# Fitting a minibinder to the CRISPR-associated protein Cas6

Target, the bacterial type I-E CRISPR-associated protein Cas6/Cse3/CasE: MIAGLWKLSAADCAKLNLKDEYAVHKAVYSLFPDNRSAEDKKKDISSGFQYADKGGGYNSRMILLLANREPVAPSCGELDLKPVTVDFLSADYYGFQVIMNPVKRDKKSAKAVPVKGRENLIKWFCGKAENSWGFIADENKLDVSGMSAVIFSKNGSTDITYNKAVFKGVLTVKDRKKFQESFTHGIGKARAFGFGLLELVPLLKNN

Starting design, a 78-residue minibinder: MSIFEQIKREFKTLKYFAKIFIKDKEELKKVEKELKDLEKEFEKEKKKGDEDKVFEFMFKLFDNPPIGALLQFVFTTL

The site consisted largely of the target's strands and neighboring loops. Binder helix 3 lay across target G95 to Q97 and K168 to V170. Helix 4 ran from target K54 and M62 toward A3 to L5 and D80 to T85, while helices 1 and 2 met the edges of the site. All structures and binding outcomes described here were computed, not measured.

## Helices 1, 3 and 4 on the target's strands

The first variant changed F to Y at position 59, and predicted binding improved. F59, in binder helix 3, had rested against target K168 and G169. Tyrosine kept that seat, reached target D143 and formed a hydrogen bond to the backbone of K141. The added hydroxyl probably helped because it found a partner without displacing the ring. This variant became the running best.

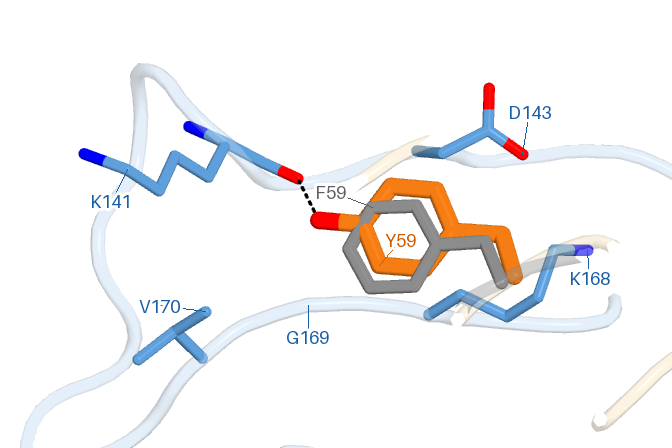
F to Y at position 59 beside target K141, D143, K168 and G169, with the old side chain gray, the new one orange and target residues blue. In every panel, a dashed line is a polar contact in that particular model; the text goes by what most predictions agree on, which may be fewer bonds.

With I to V at position 3, E to P at 10, K to T at 23 and A to S at 69, the binder was predicted to bind far less tightly. No reliable placement on the target emerged, and the set was dropped. Of the original residues, only A69 had made substantial contact, with target K54 and M62. Proline may have disrupted helix 1, or serine may have suited that contact poorly, but the effects could not be separated.

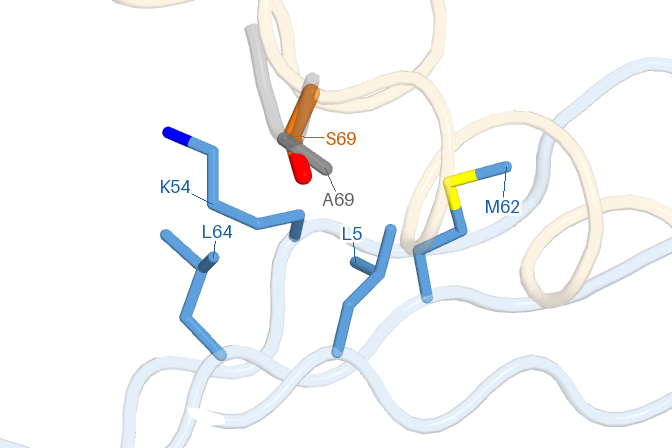
A to S at position 69, laid onto the earlier design's pose, near target L5, K54, M62 and L64.

The variant with Q to I at position 72 was predicted to bind far better and became the running best. In helix 4, Q72 had touched target L64 and E199 and hydrogen-bonded to the backbone of L200. Isoleucine gave up that bond but kept both neighbors, while binder F62 gained contact with target K168 and binder T76 with V84. Beside L64, a branched hydrocarbon was evidently worth more than a polar amide, perhaps because it is cheaper to bury.

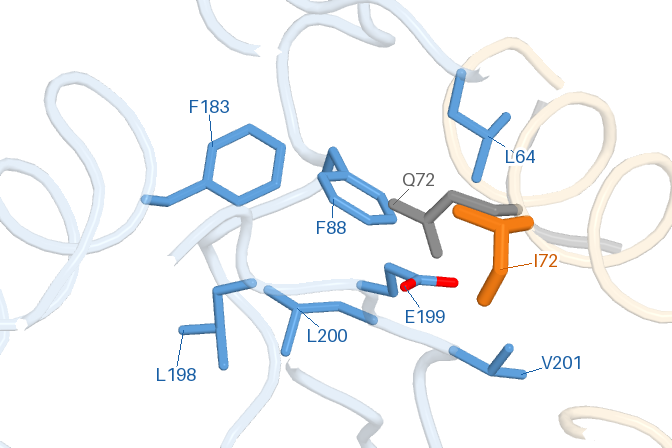
Q to I at position 72 among target L64, F88, F183, E199 and L200.

Following E to I at position 10, predicted affinity increased relative to the running best, and the substitution was carried forward. Both side chains, in helix 1, only grazed target V201. Binder Q6 gained contact with target L204 but lost its hydrogen bond to the backbone of P202. These small shifts did not explain the gain.

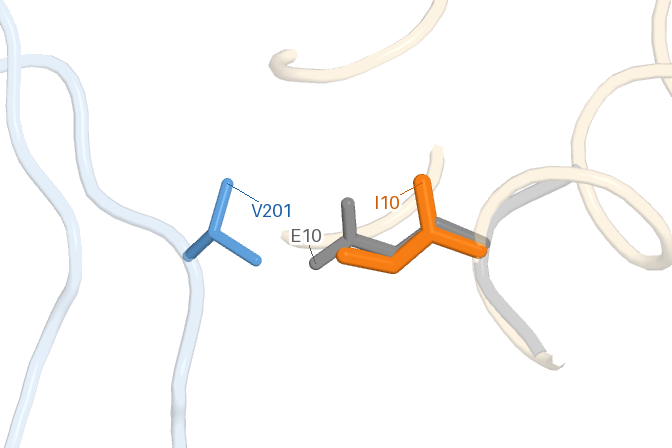
E to I at position 10 near target V201.

## Helix 4 and the target segment from D80 to T85

Changing M to Y at position 58, Y to N at 59, T to M at 76 and T to L at 77 appeared to compromise modelled binding severely, and none was retained. In helix 3, binder Y58 lost target L203, and N59 kept only K168, surrendering the hydrogen bond to K141. In helix 4, M76 reached target F183 and L77 stayed against K82, but binder positions 76 and 78 lost their backbone hydrogen bonds to target T85. Either helix could have accounted for the decline.

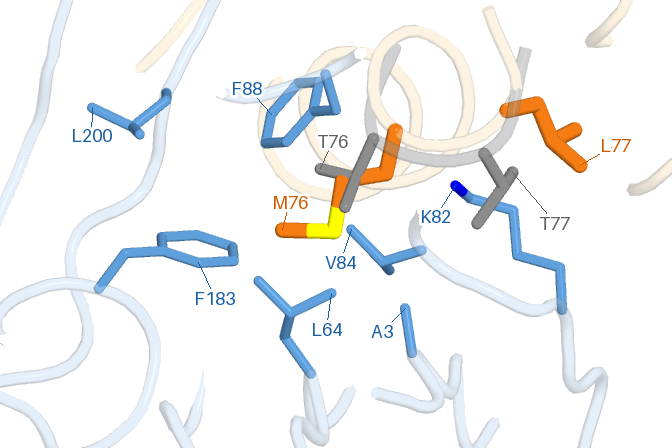
T to M at position 76 and T to L at 77 near target K82, V84, F88 and F183.

With F to Y at position 73 introduced, predicted affinity fell sharply, so the running best stood. F73 had lain against target A3, G4, L5, D80 and K82. Tyrosine kept these contacts and added hydrogen bonds to D80 and the backbone of L81, yet binder T76 and L78 lost theirs to target T85. In this sequence, satisfying the hydroxyl may have pulled the end of helix 4 out of position.

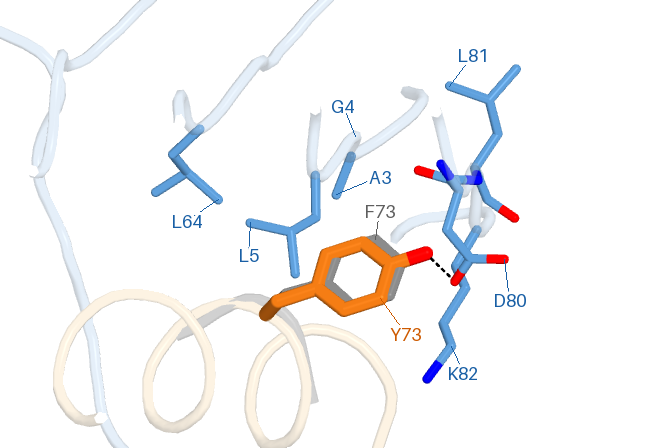
F to Y at position 73 beside target A3, G4, L5, D80, L81 and K82.

For I to V at position 22, K to D at 23, E to R at 34 and T to P at 76, predicted binding suffered greatly, and the variant was set aside. Binder V22 lost a faint contact with target K7, and R34 only brushed target Y58. D23 put a negative charge beside target E78, where lysine had been complementary. P76 still touched target V84 and F88, but proline lacks a backbone NH, and only part of the bonding to T85 survived. Charge repulsion and backbone strain were both plausible causes.

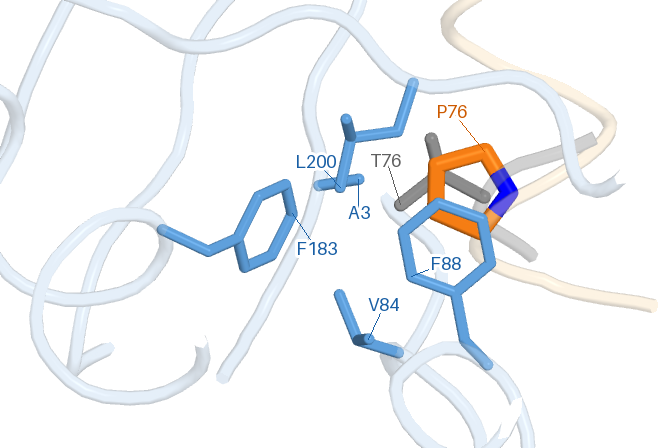
T to P at position 76 near target V84, F88 and F183.

With T to N at position 77, the binder was expected to bind less tightly, and threonine was kept. T77 had leaned on target K82. Asparagine instead touched V84 and hydrogen-bonded to P83 and T85, while nearby binder backbone bonded to K82. Binder T76 and L78 again lost their bonds to T85, which suggested that the new network was a poor replacement for the old one.

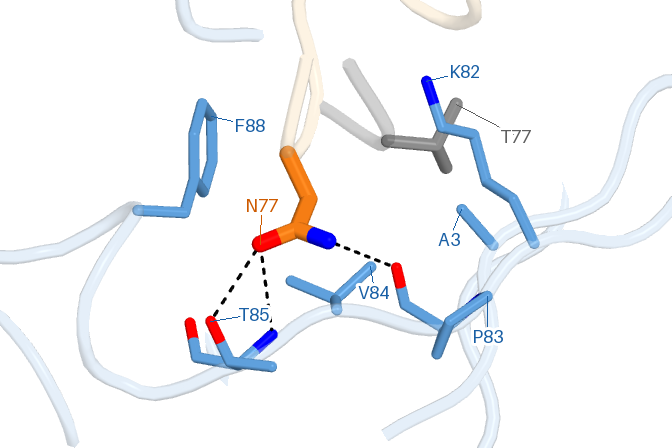
T to N at position 77 beside target K82, P83, V84 and T85.

## The aromatic side chains and their neighbors

The variant with F to Y at position 62 showed essentially no predicted gain or loss and was not adopted. F62, in helix 3, had covered target G95, F96, Q97, K168 and V201. Tyrosine hydrogen-bonded to the backbone of G95, F96 and E199 but lost contact with V201. The new bonds may merely have repaid the cost of taking a hydroxyl out of water.

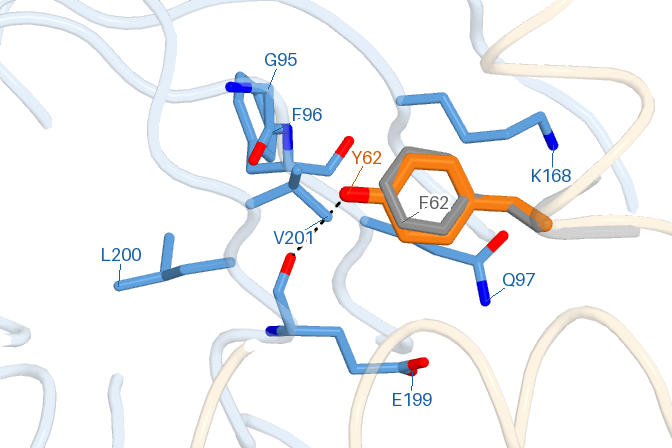
F to Y at position 62 among target G95, F96, Q97, K168, E199 and V201.

Following E to K at position 34, F to Y at 55, F to L at 73 and T to I at 76, computed affinity decreased, leaving the running best unchanged. Binder K34 hardly reached target Y58, and Y55 kept the existing contacts with target K141 and V170. The larger changes were in helix 4, where L73 retained only target L5, and I76 gained A3 but lost the hydrogen bonds to T85. Binder F21 also parted from target K7 and D80.

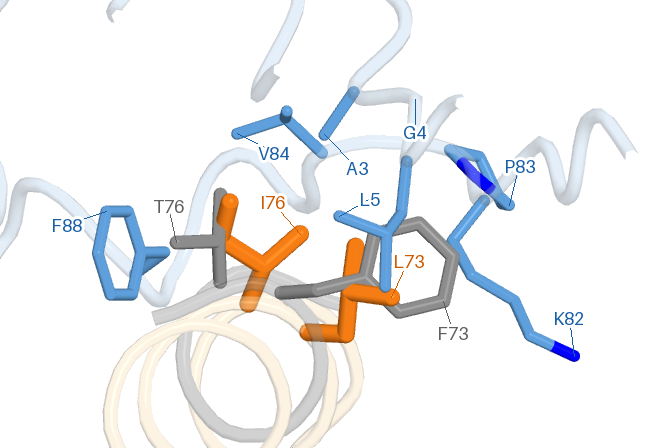
T to I at position 76 and F to L at 73 near target A3, L5, K82, V84 and F88.

On its own, F to L at position 73 appeared to compromise predicted binding and was rejected. Leucine touched target A3 and L5 but not G4, D80 or K82, and binder F21 again lost K7 and D80. A broad, flat ring probably spanned this patch better than a smaller branched side chain could. This substitution could thus have explained much of the preceding result.

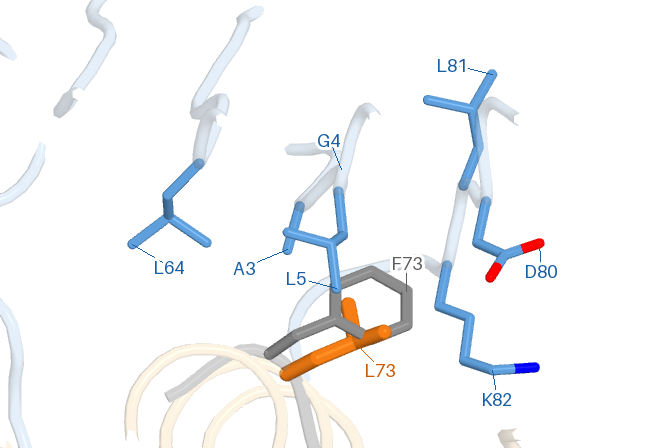
F to L at position 73 beside target A3, G4, L5, D80 and K82.

With A to D at position 69 introduced, predicted affinity fell steeply, and alanine stayed. Its methyl group, in helix 4, had fitted against target K54, M62 and L64, whereas the aspartate variant could not be placed with confidence. A carboxylate was probably hard to accommodate in this close, partly hydrophobic space, despite the nearby lysine.

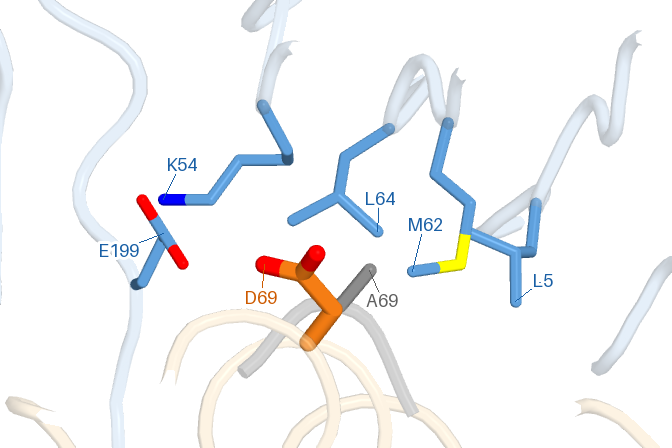
A to D at position 69 near target K54, M62, L64 and E199.

For F to Y at position 21, E to I at 27, N to Y at 64 and F to S at 73, predicted binding suffered badly. No dependable complex was obtained, and the variant was discarded. Binder F21 had contacted target K7 and D80, E27 had hydrogen-bonded to target S60, and N64 had lacked a stable partner. Given the leucine result, removing the ring at 73 was a likely contributor, though serine was not tested alone.

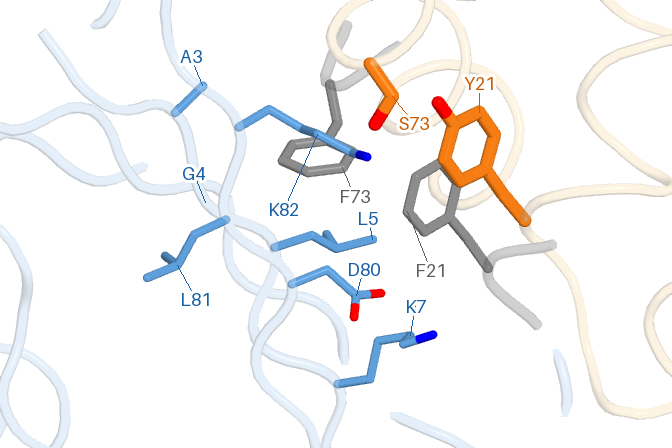
F to S at position 73 and F to Y at 21 near target A3, L5, K7, D80 and K82.

## The rim of the interface and helix 4

With M to E at position 1, the binder was predicted to bind about as tightly as before, and the running best was retained. Either residue made only glancing contact with target L204 and N206. The binder's N-terminus seemed too loosely engaged for a new charge to matter.

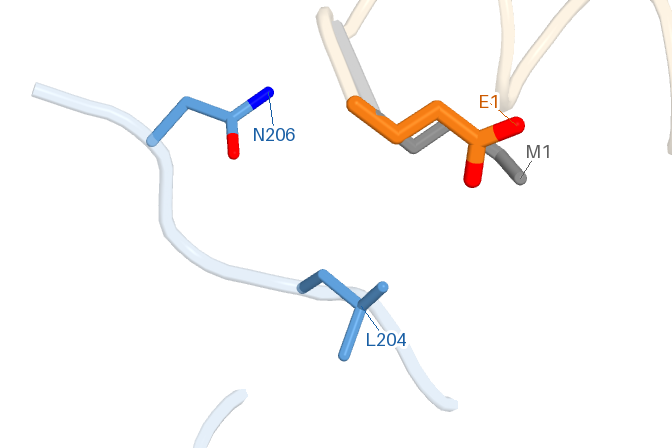
M to E at position 1 near target L204 and N206.

The variant with I to Q at position 10, I to L at 22, F to W at 55 and N to Q at 64 was predicted to bind worse and was dropped. Binder W55 added target L203 to its contacts with K141 and V170. Q10 and L22 only skimmed the target, and Q64 had no lasting partner. The contacts offered no clear cause, although the variant did remove the isoleucine favored earlier at position 10.

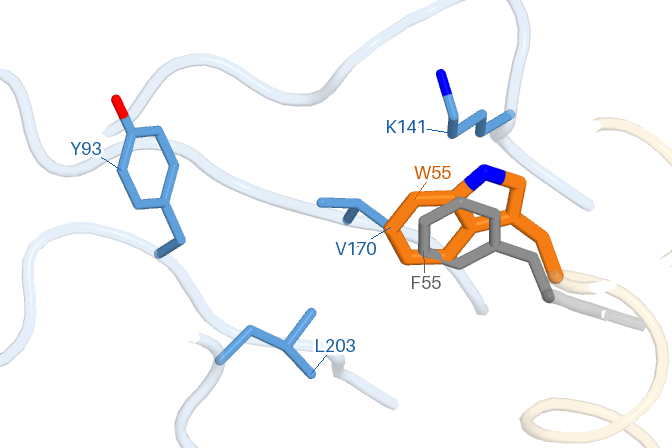
F to W at position 55 beside target Y93, K141, V170 and L203.

Following F to L at position 21, P to L at 66, F to Y at 73 and T to M at 76, predicted affinity increased, and this variant became the running best. Binder L21 kept the backbone hydrogen bond to target K7 but lost D80, and L66 met target S60 where proline had grazed M62. Y73 hydrogen-bonded to target D80 and the backbone of K82. M76 reached target L64, F88 and F183, a hydrophobic cluster suited to its long, flexible side chain.

Both Y73 and M76 had appeared in much weaker predicted binders, but this time the hydrogen bonds to target T85 survived. Their value apparently depended on the surrounding sequence, and no single substitution could be credited.

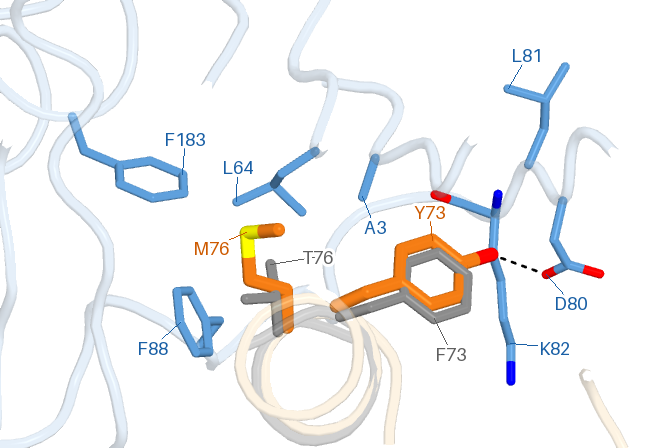
F to Y at position 73 and T to M at 76 among target L64, D80, K82, F88 and F183.

Changing A to E at position 69 appeared to compromise computed binding, so it was not carried forward. Alanine had sat against target M62. Glutamate formed a salt bridge with target K54, hydrogen-bonded to Q97 and touched target Y58, but it also approached the like charge of E199. The binder shifted, losing hydrogen bonds to target K7 and L204. As with aspartate, a larger, charged side chain seemed incompatible with the original fit.

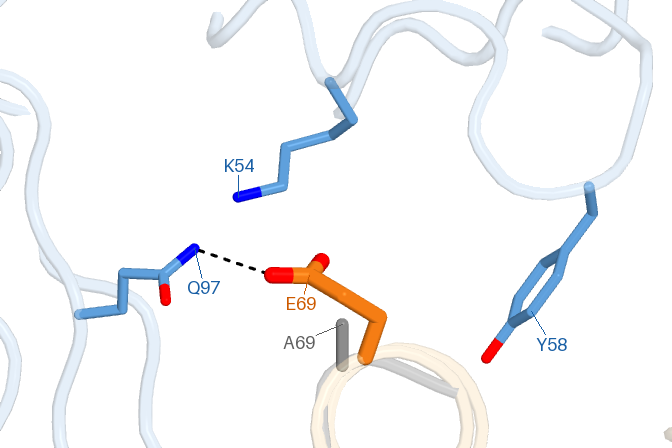
A to E at position 69, with the old binder laid onto the new pose, near target K54, Y58 and Q97.

## What the target favors

The best design overall carried I10, L21, Y59, L66, I72, Y73 and M76. It had a confidently modelled interface and was predicted to bind far better than the starting design.

Final design: MSIFEQIKRIFKTLKYFAKILIKDKEELKKVEKELKDLEKEFEKEKKKGDEDKVFEFMYKLFDNPLIGALLIYVFMTL

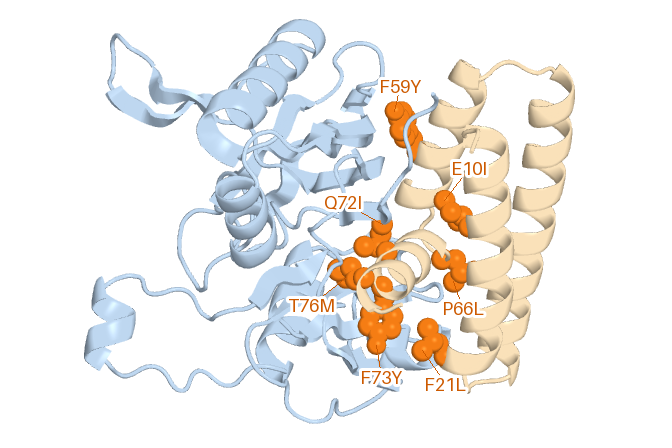
The final complex, with the target pale blue, the binder pale orange and side chains that differ from the start shown as orange spheres.

The predictions favored an interface carried by binder helices 3 and 4. In helix 3, they favored tyrosine at 59, where it could reach the backbone of target K141, and accepted either phenylalanine or tyrosine at 62. In helix 4, they favored a small alanine at 69 and a hydrophobic isoleucine at 72, beside target L64. Position 73 called for an aromatic ring over target A3 to L5, with tyrosine favored only in the combination that included L21, L66 and M76. Away from these helices, isoleucine was preferred at 10 for unclear reasons, and position 1 tolerated a charge.

The predictions argued against acidic residues at 69, smaller side chains at 73 and, less certainly, proline at 10 or 76. They also disfavored trading away the backbone hydrogen bonds between the binder's C-terminal end and target T85, even when new side-chain hydrogen bonds formed in their place.